A tyrosine on one helix of cytochrome c oxidase assembly factor 6 lies at the heart of this binding site, among other aromatic rings and several arginines. The binder is a nanobody that reaches it with two loops, CDR2 and CDR3.

Target sequence: MTDKPSFPNAESRKLCWAARDDYFKCLNNNSGDETKCAQKRQGFDEHCSKTWVKYFIRRRDFLKYKDEVQEKGFIPTEDEEKT

Starting nanobody: EVQLVESGGGLVQPGGSLRLSCAASGRTSSIYVMAWFRQAPGQEREFVAGIDLNVGPTLYADSVRGRFTNSRDNSKNTLYLQMNSLRAEDTAVYYCAALVDPRKYLSDDSSEYDYWGQGTLVTVSS

Structure prediction before any mutation:
Amino acid sequence: MTDKPSFPNAESRKLCWAARDDYFKCLNNNSGDETKCAQKRQGFDEHCSKTWVKYFIRRRDFLKYKDEVQEKGFIPTEDEEKT
Amino acid sequence: EVQLVESGGGLVQPGGSLRLSCAASGRTSSIYVMAWFRQAPGQEREFVAGIDLNVGPTLYADSVRGRFTNSRDNSKNTLYLQMNSLRAEDTAVYYCAALVDPRKYLSDDSSEYDYWGQGTLVTVSS
């Protein structure tokens, strides 16, 4: 009997997504302090594959950067004194 | 108001290769994720590969990792799927899908996607 390699079933996916959301909510509630969210991060790592964990974190970081740029109304670099 | 058109399907021998294309048109600037799904007869749609156009490397289903490669044109309106070392179990209709909601994540759940192409048939048979 051979199991095909495939994405987890619907229950496994729901567990991964819930763990992702719990970790991200913890970060949101603690100003991004990962040390206060270590147990939630462990759950995230346990229920999701490494490649998906890496992607979800990168996407969240991208969205936060994008919101910061939009909130400031311009790109936050400078052209202060360099030429 | 995004249209997706797949092409490149056909009949190929086991061990052969095909390259699929997904051309996007319409409001393409709103697309942030493009993905490939496939559906064999009697099966549900299965995630194959997808890419977040802003952040990402392609994510692949385990069944195709190492054999299939996403790439895209510099124009960014066309996604390619290079399929190598094809097997009989790769026989399916291949669909291109797009997400336009910037708050959603790339997903292996087909119900999350906003736009779909009509599909292109890949048959791997001797």

All the structures and outcomes here are computed predictions judged at the interface, not measurements. Residues are numbered sequentially along each chain, not by an antibody scheme.

That tyrosine is the target's Tyr55. At the start, the binder's Asp52 and the backbone of its Leu106 hydrogen-bond to it. Asp52 also forms a salt bridge with the target's Arg59, one helical turn along. Each trial makes one or two swaps in the binder and is compared with the current lead, initially the starting nanobody.

## Trial 1: A swap in each loop

With Val55Tyr in CDR2 and Tyr105Ile in CDR3, the nanobody is expected to be a weaker binder. Its Val55 rested on the target's Tyr55 and Phe62, while its Tyr105 lay against Phe24, Tyr55, Phe56 and Arg59. The variant yields no reliable pose, so its contacts can't be read and neither swap can be singled out.

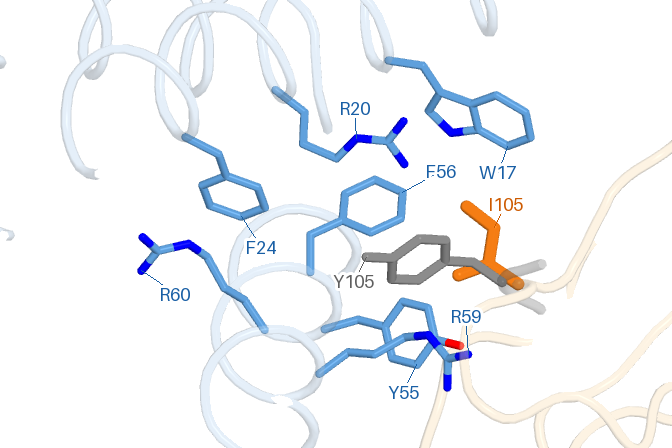
Tyr105Ile near the target's Phe24, Tyr55, Phe56 and Arg59, with the old side chain gray, the new one orange and target residues blue. Throughout, dashed lines are the polar contacts of just the one model drawn; only those that persist from model to model count as bonds in the text.

## Trial 2: An isomer and an amide

Leu59Ile in CDR2 and Asp108Gln in CDR3 give a design that is superior by the score, and it becomes the current lead. Ile59 touches the same target residues as leucine did: Thr51, Trp52 and Tyr55. Gln108 gives up a salt bridge to the target's Arg13 and trades contact with Phe7 for Trp52. This trial alone can't divide the credit.

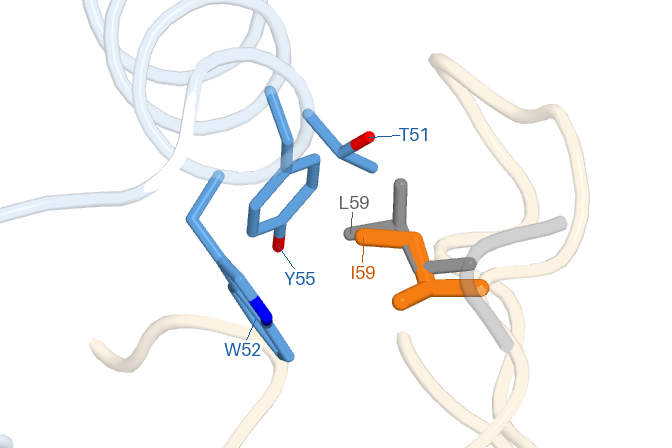
Leu59Ile beside the target's Thr51, Trp52 and Tyr55.

## Trial 3: Two positions in CDR2

Asn54Pro with Ile59Leu leaves the design about as likely to bind, by the model. Pro54 keeps asparagine's contact with the target's Phe62. The pose moves, however, and Leu59 leaves Thr51 and Tyr55 for the target's loop residues Pro5 and Phe7, while holding on to Trp52. Neither swap is kept.

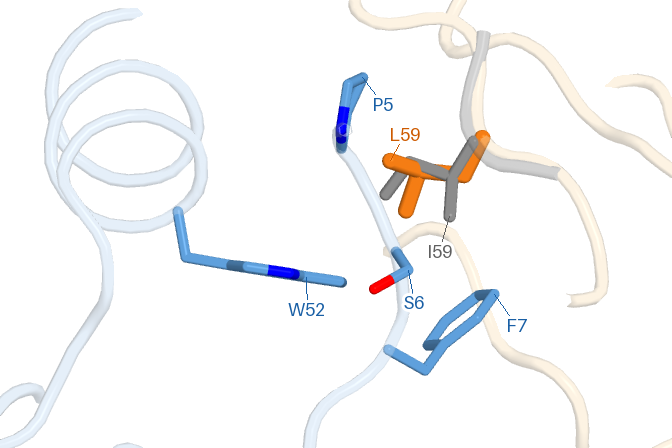
Ile59Leu near the target's Pro5, Phe7 and Trp52, with the old binder laid onto the new pose.

## Trial 4: Serine at 105

Tyr105Ser, on its own, scores about level with the current lead, which stays. In a shifted pose, serine still touches the target's Tyr55 and Arg59 but no longer reaches Arg20 or Phe56. The binder's framework residue Phe47 meets the target's Trp52, which may compensate. Despite its broad contacts, the tyrosine ring seems dispensable here.

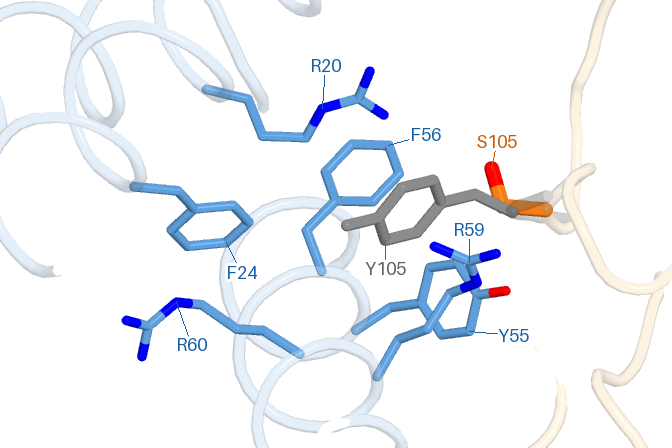
Tyr105Ser among the target's Arg20, Tyr55, Phe56 and Arg59.

## Trial 5: Larger side chains in CDR2

Val55Ile and Pro57Phe together are expected to make a stronger binder, and both carry forward. Ile55 keeps valine's target partners: Tyr55, Arg58, Arg59 and Phe62. Where Pro57 only grazed Arg58, Phe57 lies against Thr51, Lys54, Tyr55 and Arg58.

Lysine and arginine have long hydrocarbon stems that a ring can rest on, so added burial is a plausible explanation, though the phenylalanine isn't tested alone. The binder's Asn54 also regains a hydrogen bond to Arg59 that was lost in trial 2.

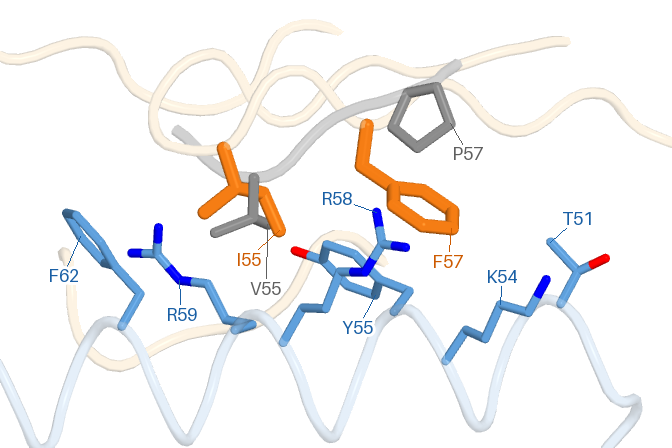
Val55Ile and Pro57Phe along the target's Thr51, Lys54, Tyr55, Arg58, Arg59 and Phe62.

## Trial 6: Charge at 108

Gln108Asp restores the starting residue, and the model finds this design more likely to bind. Aspartate keeps the contact with the target's Trp52 and renews the salt bridge to Arg13. The binder's neighboring Asp109 now pairs with Arg13 too, and its Ser107 settles against Trp17. Negative charge appears to suit this arginine, and Asp108 joins the current lead.

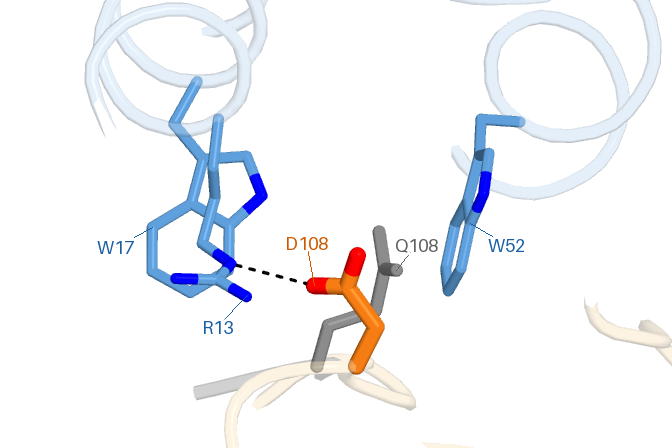
Gln108Asp with the target's Arg13, Trp17 and Trp52.

## Trial 7: Branching at 59

Ile59Leu, made alone, is far inferior by the score. Both isomers touch the target's Thr51, Trp52 and Tyr55, so the contacts don't explain the gap. Isoleucine branches closer to the backbone and may fit this pose more snugly, whereas leucine was tolerated in the different pose of trial 3. In hindsight, Ile59 probably drove the gain in trial 2, and it stays.

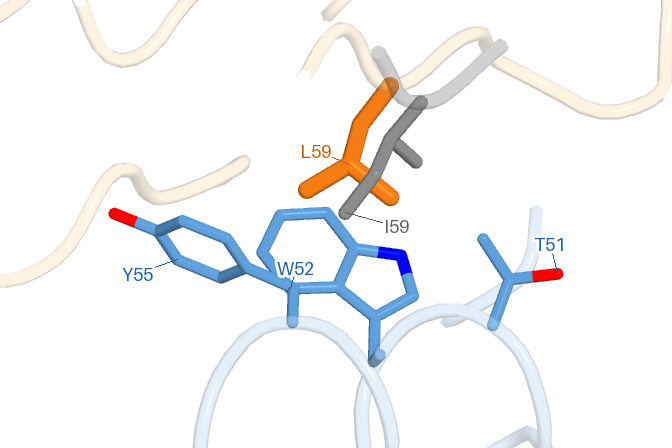
Ile59Leu against the target's Thr51, Trp52 and Tyr55.

## Trial 8: Two positions in CDR3

Pairing Tyr105Trp with Asp109Gln is expected to give a much weaker binder. Tryptophan meets the same target residues as tyrosine, while Gln109 touches Arg13 without the salt bridge. The pose shifts, and the binder's Asn54 loses its hydrogen bond to Arg59. The bulkier ring, the missing charge or both could be responsible.

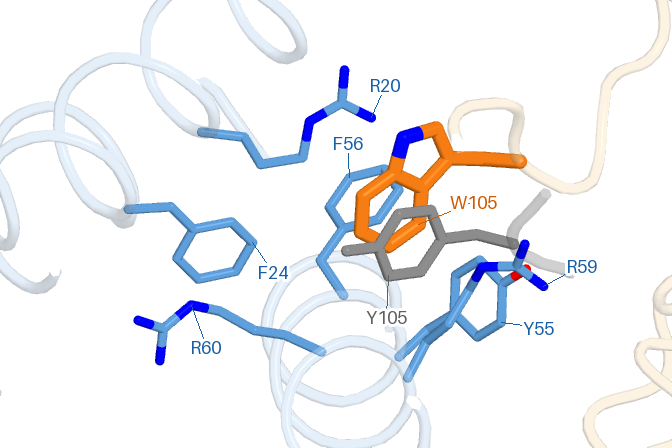
Tyr105Trp among the target's Arg20, Tyr55, Phe56 and Arg59.

## Trial 9: Neighbors at 104 and 105

After Lys104Pro and Tyr105Leu in CDR3, binding is less likely, by the model. Lys104 hardly reached the target's Arg59, whereas Pro104 hydrogen-bonds to it through the backbone, and Leu105 loses tyrosine's contact with Arg20. Meanwhile Arg59 loses its salt bridge to the binder's Asp52 and its hydrogen bond to Asn54. New backbone bonds may be poor payment for those.

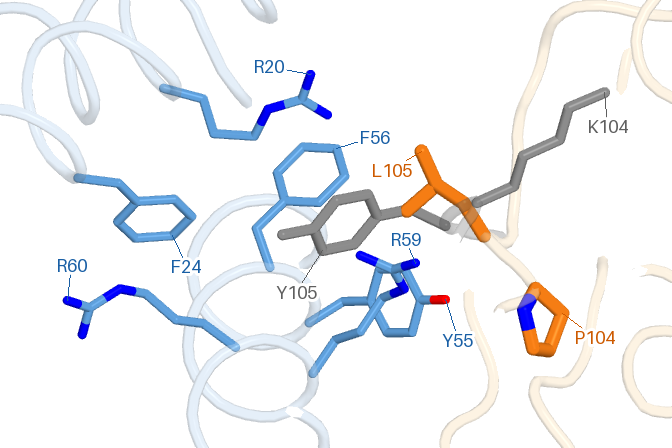
Lys104Pro and Tyr105Leu near the target's Arg20, Tyr55, Phe56 and Arg59.

## Trial 10: Around the target's Arg59

The design carrying Tyr32Asp in CDR1 and Asn54Val in CDR2 is far inferior by the score. Asp32 adds a salt bridge to the target's Arg59, which tyrosine only rested on. Val54 still touches Phe62, but its side chain can't make asparagine's hydrogen bond to Arg59. The pose also changes, drawing the binder's Ile55 off both residues. An extra salt bridge is no guarantee of a predicted gain.

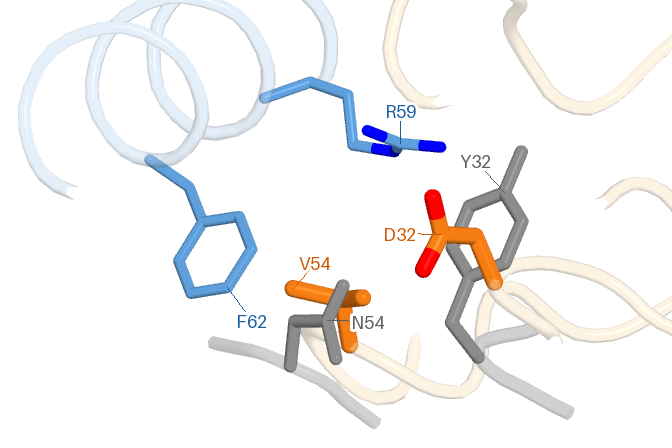
Tyr32Asp and Asn54Val beside the target's Arg59 and Phe62.

## Trial 11: Close chemical relatives

Ile55Leu with Tyr105Phe is expected to be a much weaker binder. Both new side chains keep their predecessors' partners, though the binder's position 55 loses a backbone hydrogen bond to the target's Arg58. Phe105 lacks a hydroxyl, but no hydrogen bond was seen from that group. Altered branching at 55 may matter, yet the contacts say little about so large a drop.

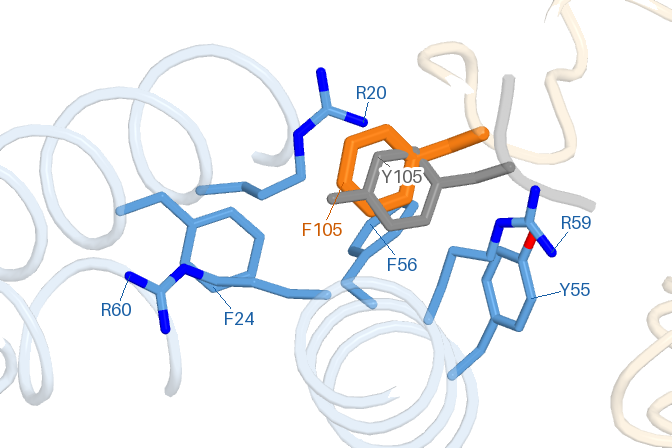
Tyr105Phe among the target's Arg20, Tyr55, Phe56 and Arg59.

## Trial 12: Tryptophan and glycine

Lys104Trp and Asp108Gly make the nanobody far less likely to bind, by the model. No dependable pose emerges, so any explanation is tentative. Glycine can't reproduce Asp108's salt bridge to the target's Arg13 and may loosen CDR3, while tryptophan adds bulk where lysine only brushed Arg59.

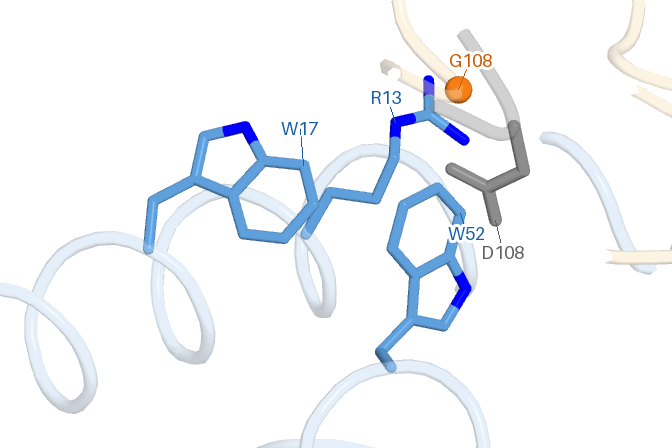
Asp108Gly near the target's Arg13, Trp17 and Trp52.

## Trial 13: Positions 59 and 105

Combining Ile59Leu with Tyr105Gln gives a design that is far inferior by the score. Leu59 keeps isoleucine's partners. Gln105 loses the target's Arg20 and gains a hydrogen bond to Arg59, while the binder's Asn54 loses its own. Leucine alone caused a large drop in trial 7, so glutamine need not be at fault.

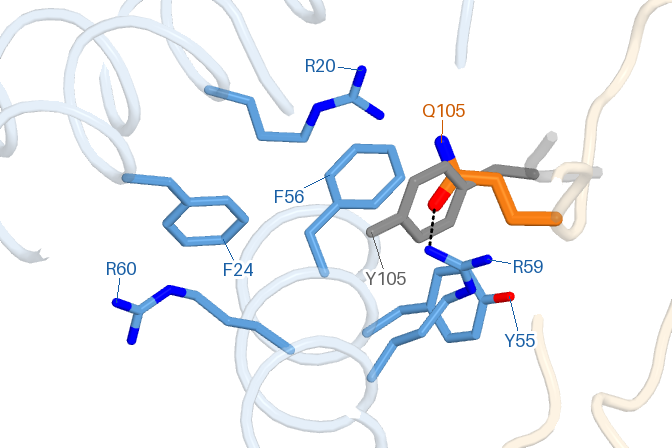
Tyr105Gln near the target's Arg20, Tyr55, Phe56 and Arg59.

## Trial 14: Positions 32 and 107

A much weaker binder is expected from Tyr32Arg and Ser107Thr. Thr107, in CDR3, touches the target's Trp17 just as serine did. In CDR1, Arg32 makes no lasting contact, whereas tyrosine leaned on the target's Arg59. Repulsion between the two arginines is plausible, though threonine's extra methyl group can't be ruled out.

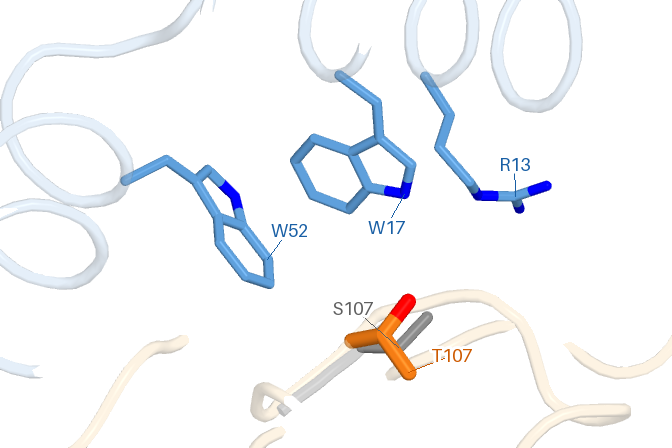
Ser107Thr near the target's Arg13, Trp17 and Trp52.

## Trial 15: Flexibility and charge in CDR3

With Pro102Gly and Glu112Gln, the design is more likely to bind, by the model, and takes over as the current lead. Gly102 loses proline's backbone hydrogen bond to the target's Arg59, and Gln112 stays on Trp17. The binder's Arg103 gains a salt bridge to the target's Asp67. Glycine's flexibility may let its neighbor reach that partner, but removing the charge at 112 could also contribute.

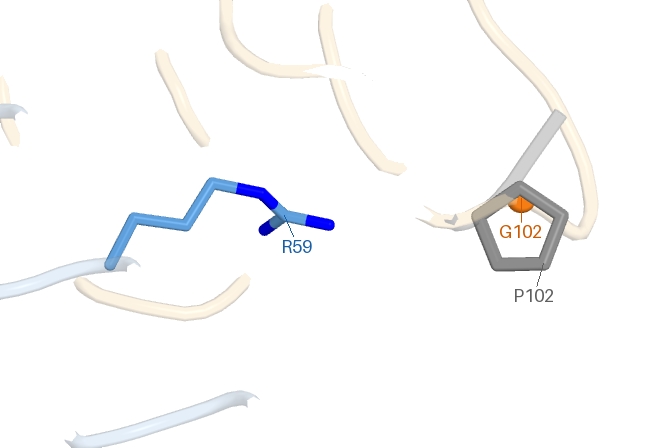
Pro102Gly beside the target's Arg59.

## Trial 16: Smaller polar residues

Asn54Ser plus Tyr105Asn is expected to bind about as well as the current lead, and isn't adopted. Ser54 preserves both the hydrogen bond to the target's Arg59 and the contact with Phe62. Asn105 keeps Tyr55 and Phe56 but lets go of Arg20 and Arg59. As in trial 4, a small polar residue seems acceptable at 105.

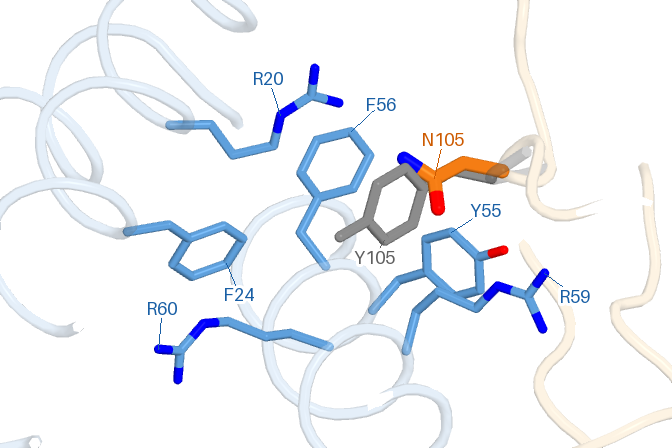
Tyr105Asn among the target's Arg20, Tyr55, Phe56 and Arg59.

## Trial 17: An acid at 107

Ser107Glu alone is inferior by the score. Glutamate stays on the target's Trp17 and adds a salt bridge to Arg20. However, the binder's Tyr105 moves from Arg20 to Phe24, Asp108 loses a backbone hydrogen bond to Arg13, and Asp109 stops resting on that arginine. A third consecutive acid may disturb the loop more than its new pairing is worth.

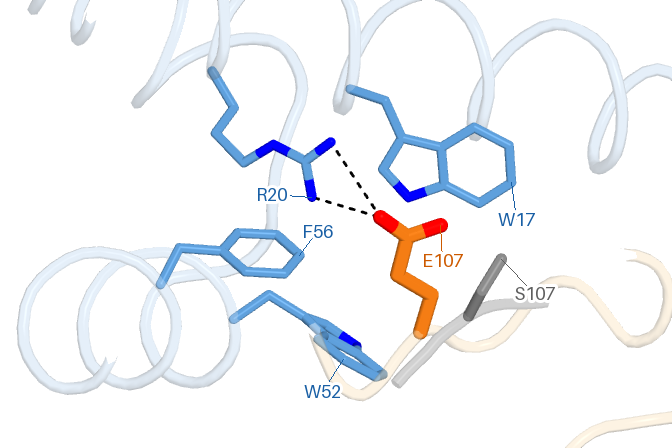
Ser107Glu with the target's Trp17, Arg20, Trp52 and Phe56.

## Trial 18: Positions 59 and 103

The model rates Ile59Leu with Arg103Ser as less likely to bind. Leu59 again keeps the same partners, while Ser103, short and uncharged, gives up the salt bridge to the target's Asp67 and finds no steady replacement. Since leucine is costly alone, the value of that bridge remains uncertain.

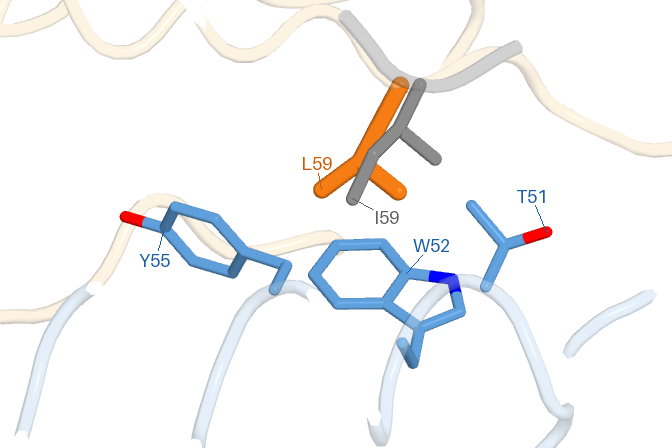
Ile59Leu next to the target's Thr51, Trp52 and Tyr55.

## Trial 19: Hydrophobic shapes

Ile55Phe and Leu106Ile are expected to yield a much weaker binder. Phe55 keeps isoleucine's partners, and Ile106 retains CDR3's contacts with the target's Trp52 and Tyr55, including the backbone hydrogen bond. Yet the pose shifts, taking the binder's Phe57 off Lys54 and Arg58, and its Ile59 off Thr51. Either new shape could be nudging CDR2 out of place.

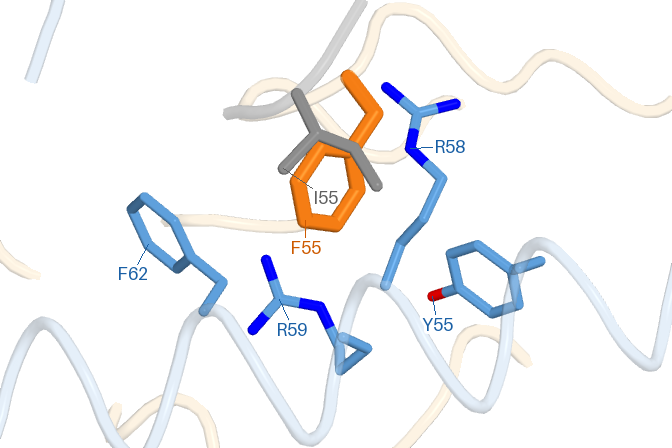
Ile55Phe against the target's Tyr55, Arg58, Arg59 and Phe62.

## What this target wants

The best design comes from trial 15 and carries Val55Ile, Pro57Phe, Leu59Ile, Pro102Gly and Glu112Gln. It has a confidently predicted interface and is expected to be a much stronger binder than the starting nanobody.

Final sequence: EVQLVESGGGLVQPGGSLRLSCAASGRTSSIYVMAWFRQAPGQEREFVAGIDLNIGFTIYADSVRGRFTNSRDNSKNTLYLQMNSLRAEDTAVYYCAALVDGRKYLSDDSSQYDYWGQGTLVTVSS

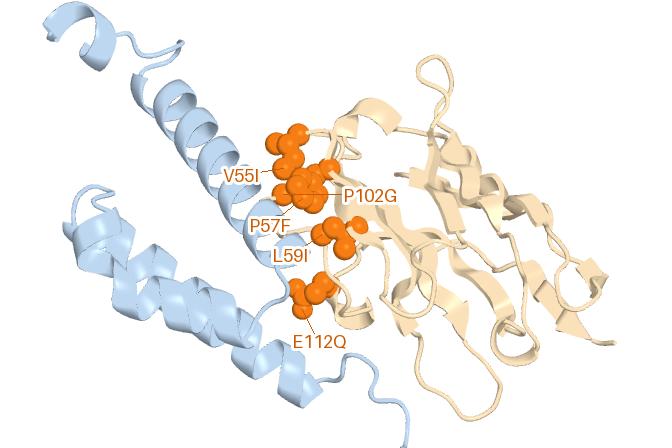
The final complex, with the target pale blue, the binder pale orange and side chains that differ from the start as orange spheres.

The predictions favor closely fitted hydrophobic side chains around the target's Tyr55: the binder's Ile55, Phe57, Ile59 and Leu106. Isoleucine over leucine at 59 is the clearest preference, while the others rest on paired swaps.

They also favor specific partners for the target's charges. Its Arg13 suits aspartate at binder position 108, with Asp109 alongside. Its Arg59 is held by the binder's Asp52, Tyr32 and a small hydrogen-bonding residue at 54, either asparagine or serine. Its Asp67 pairs with the binder's Arg103 in a loop carrying Gly102 and Gln112. Position 105 can be tyrosine or something small and polar.

The predictions argue against leucine at 59 in this pose and glutamate at 107. More tentatively, they disfavor leucine or an aromatic ring at 55, a charged residue at 32, and neutralizing 108 or 109. Above all, they discourage adding a salt bridge at the expense of contacts the loops already make.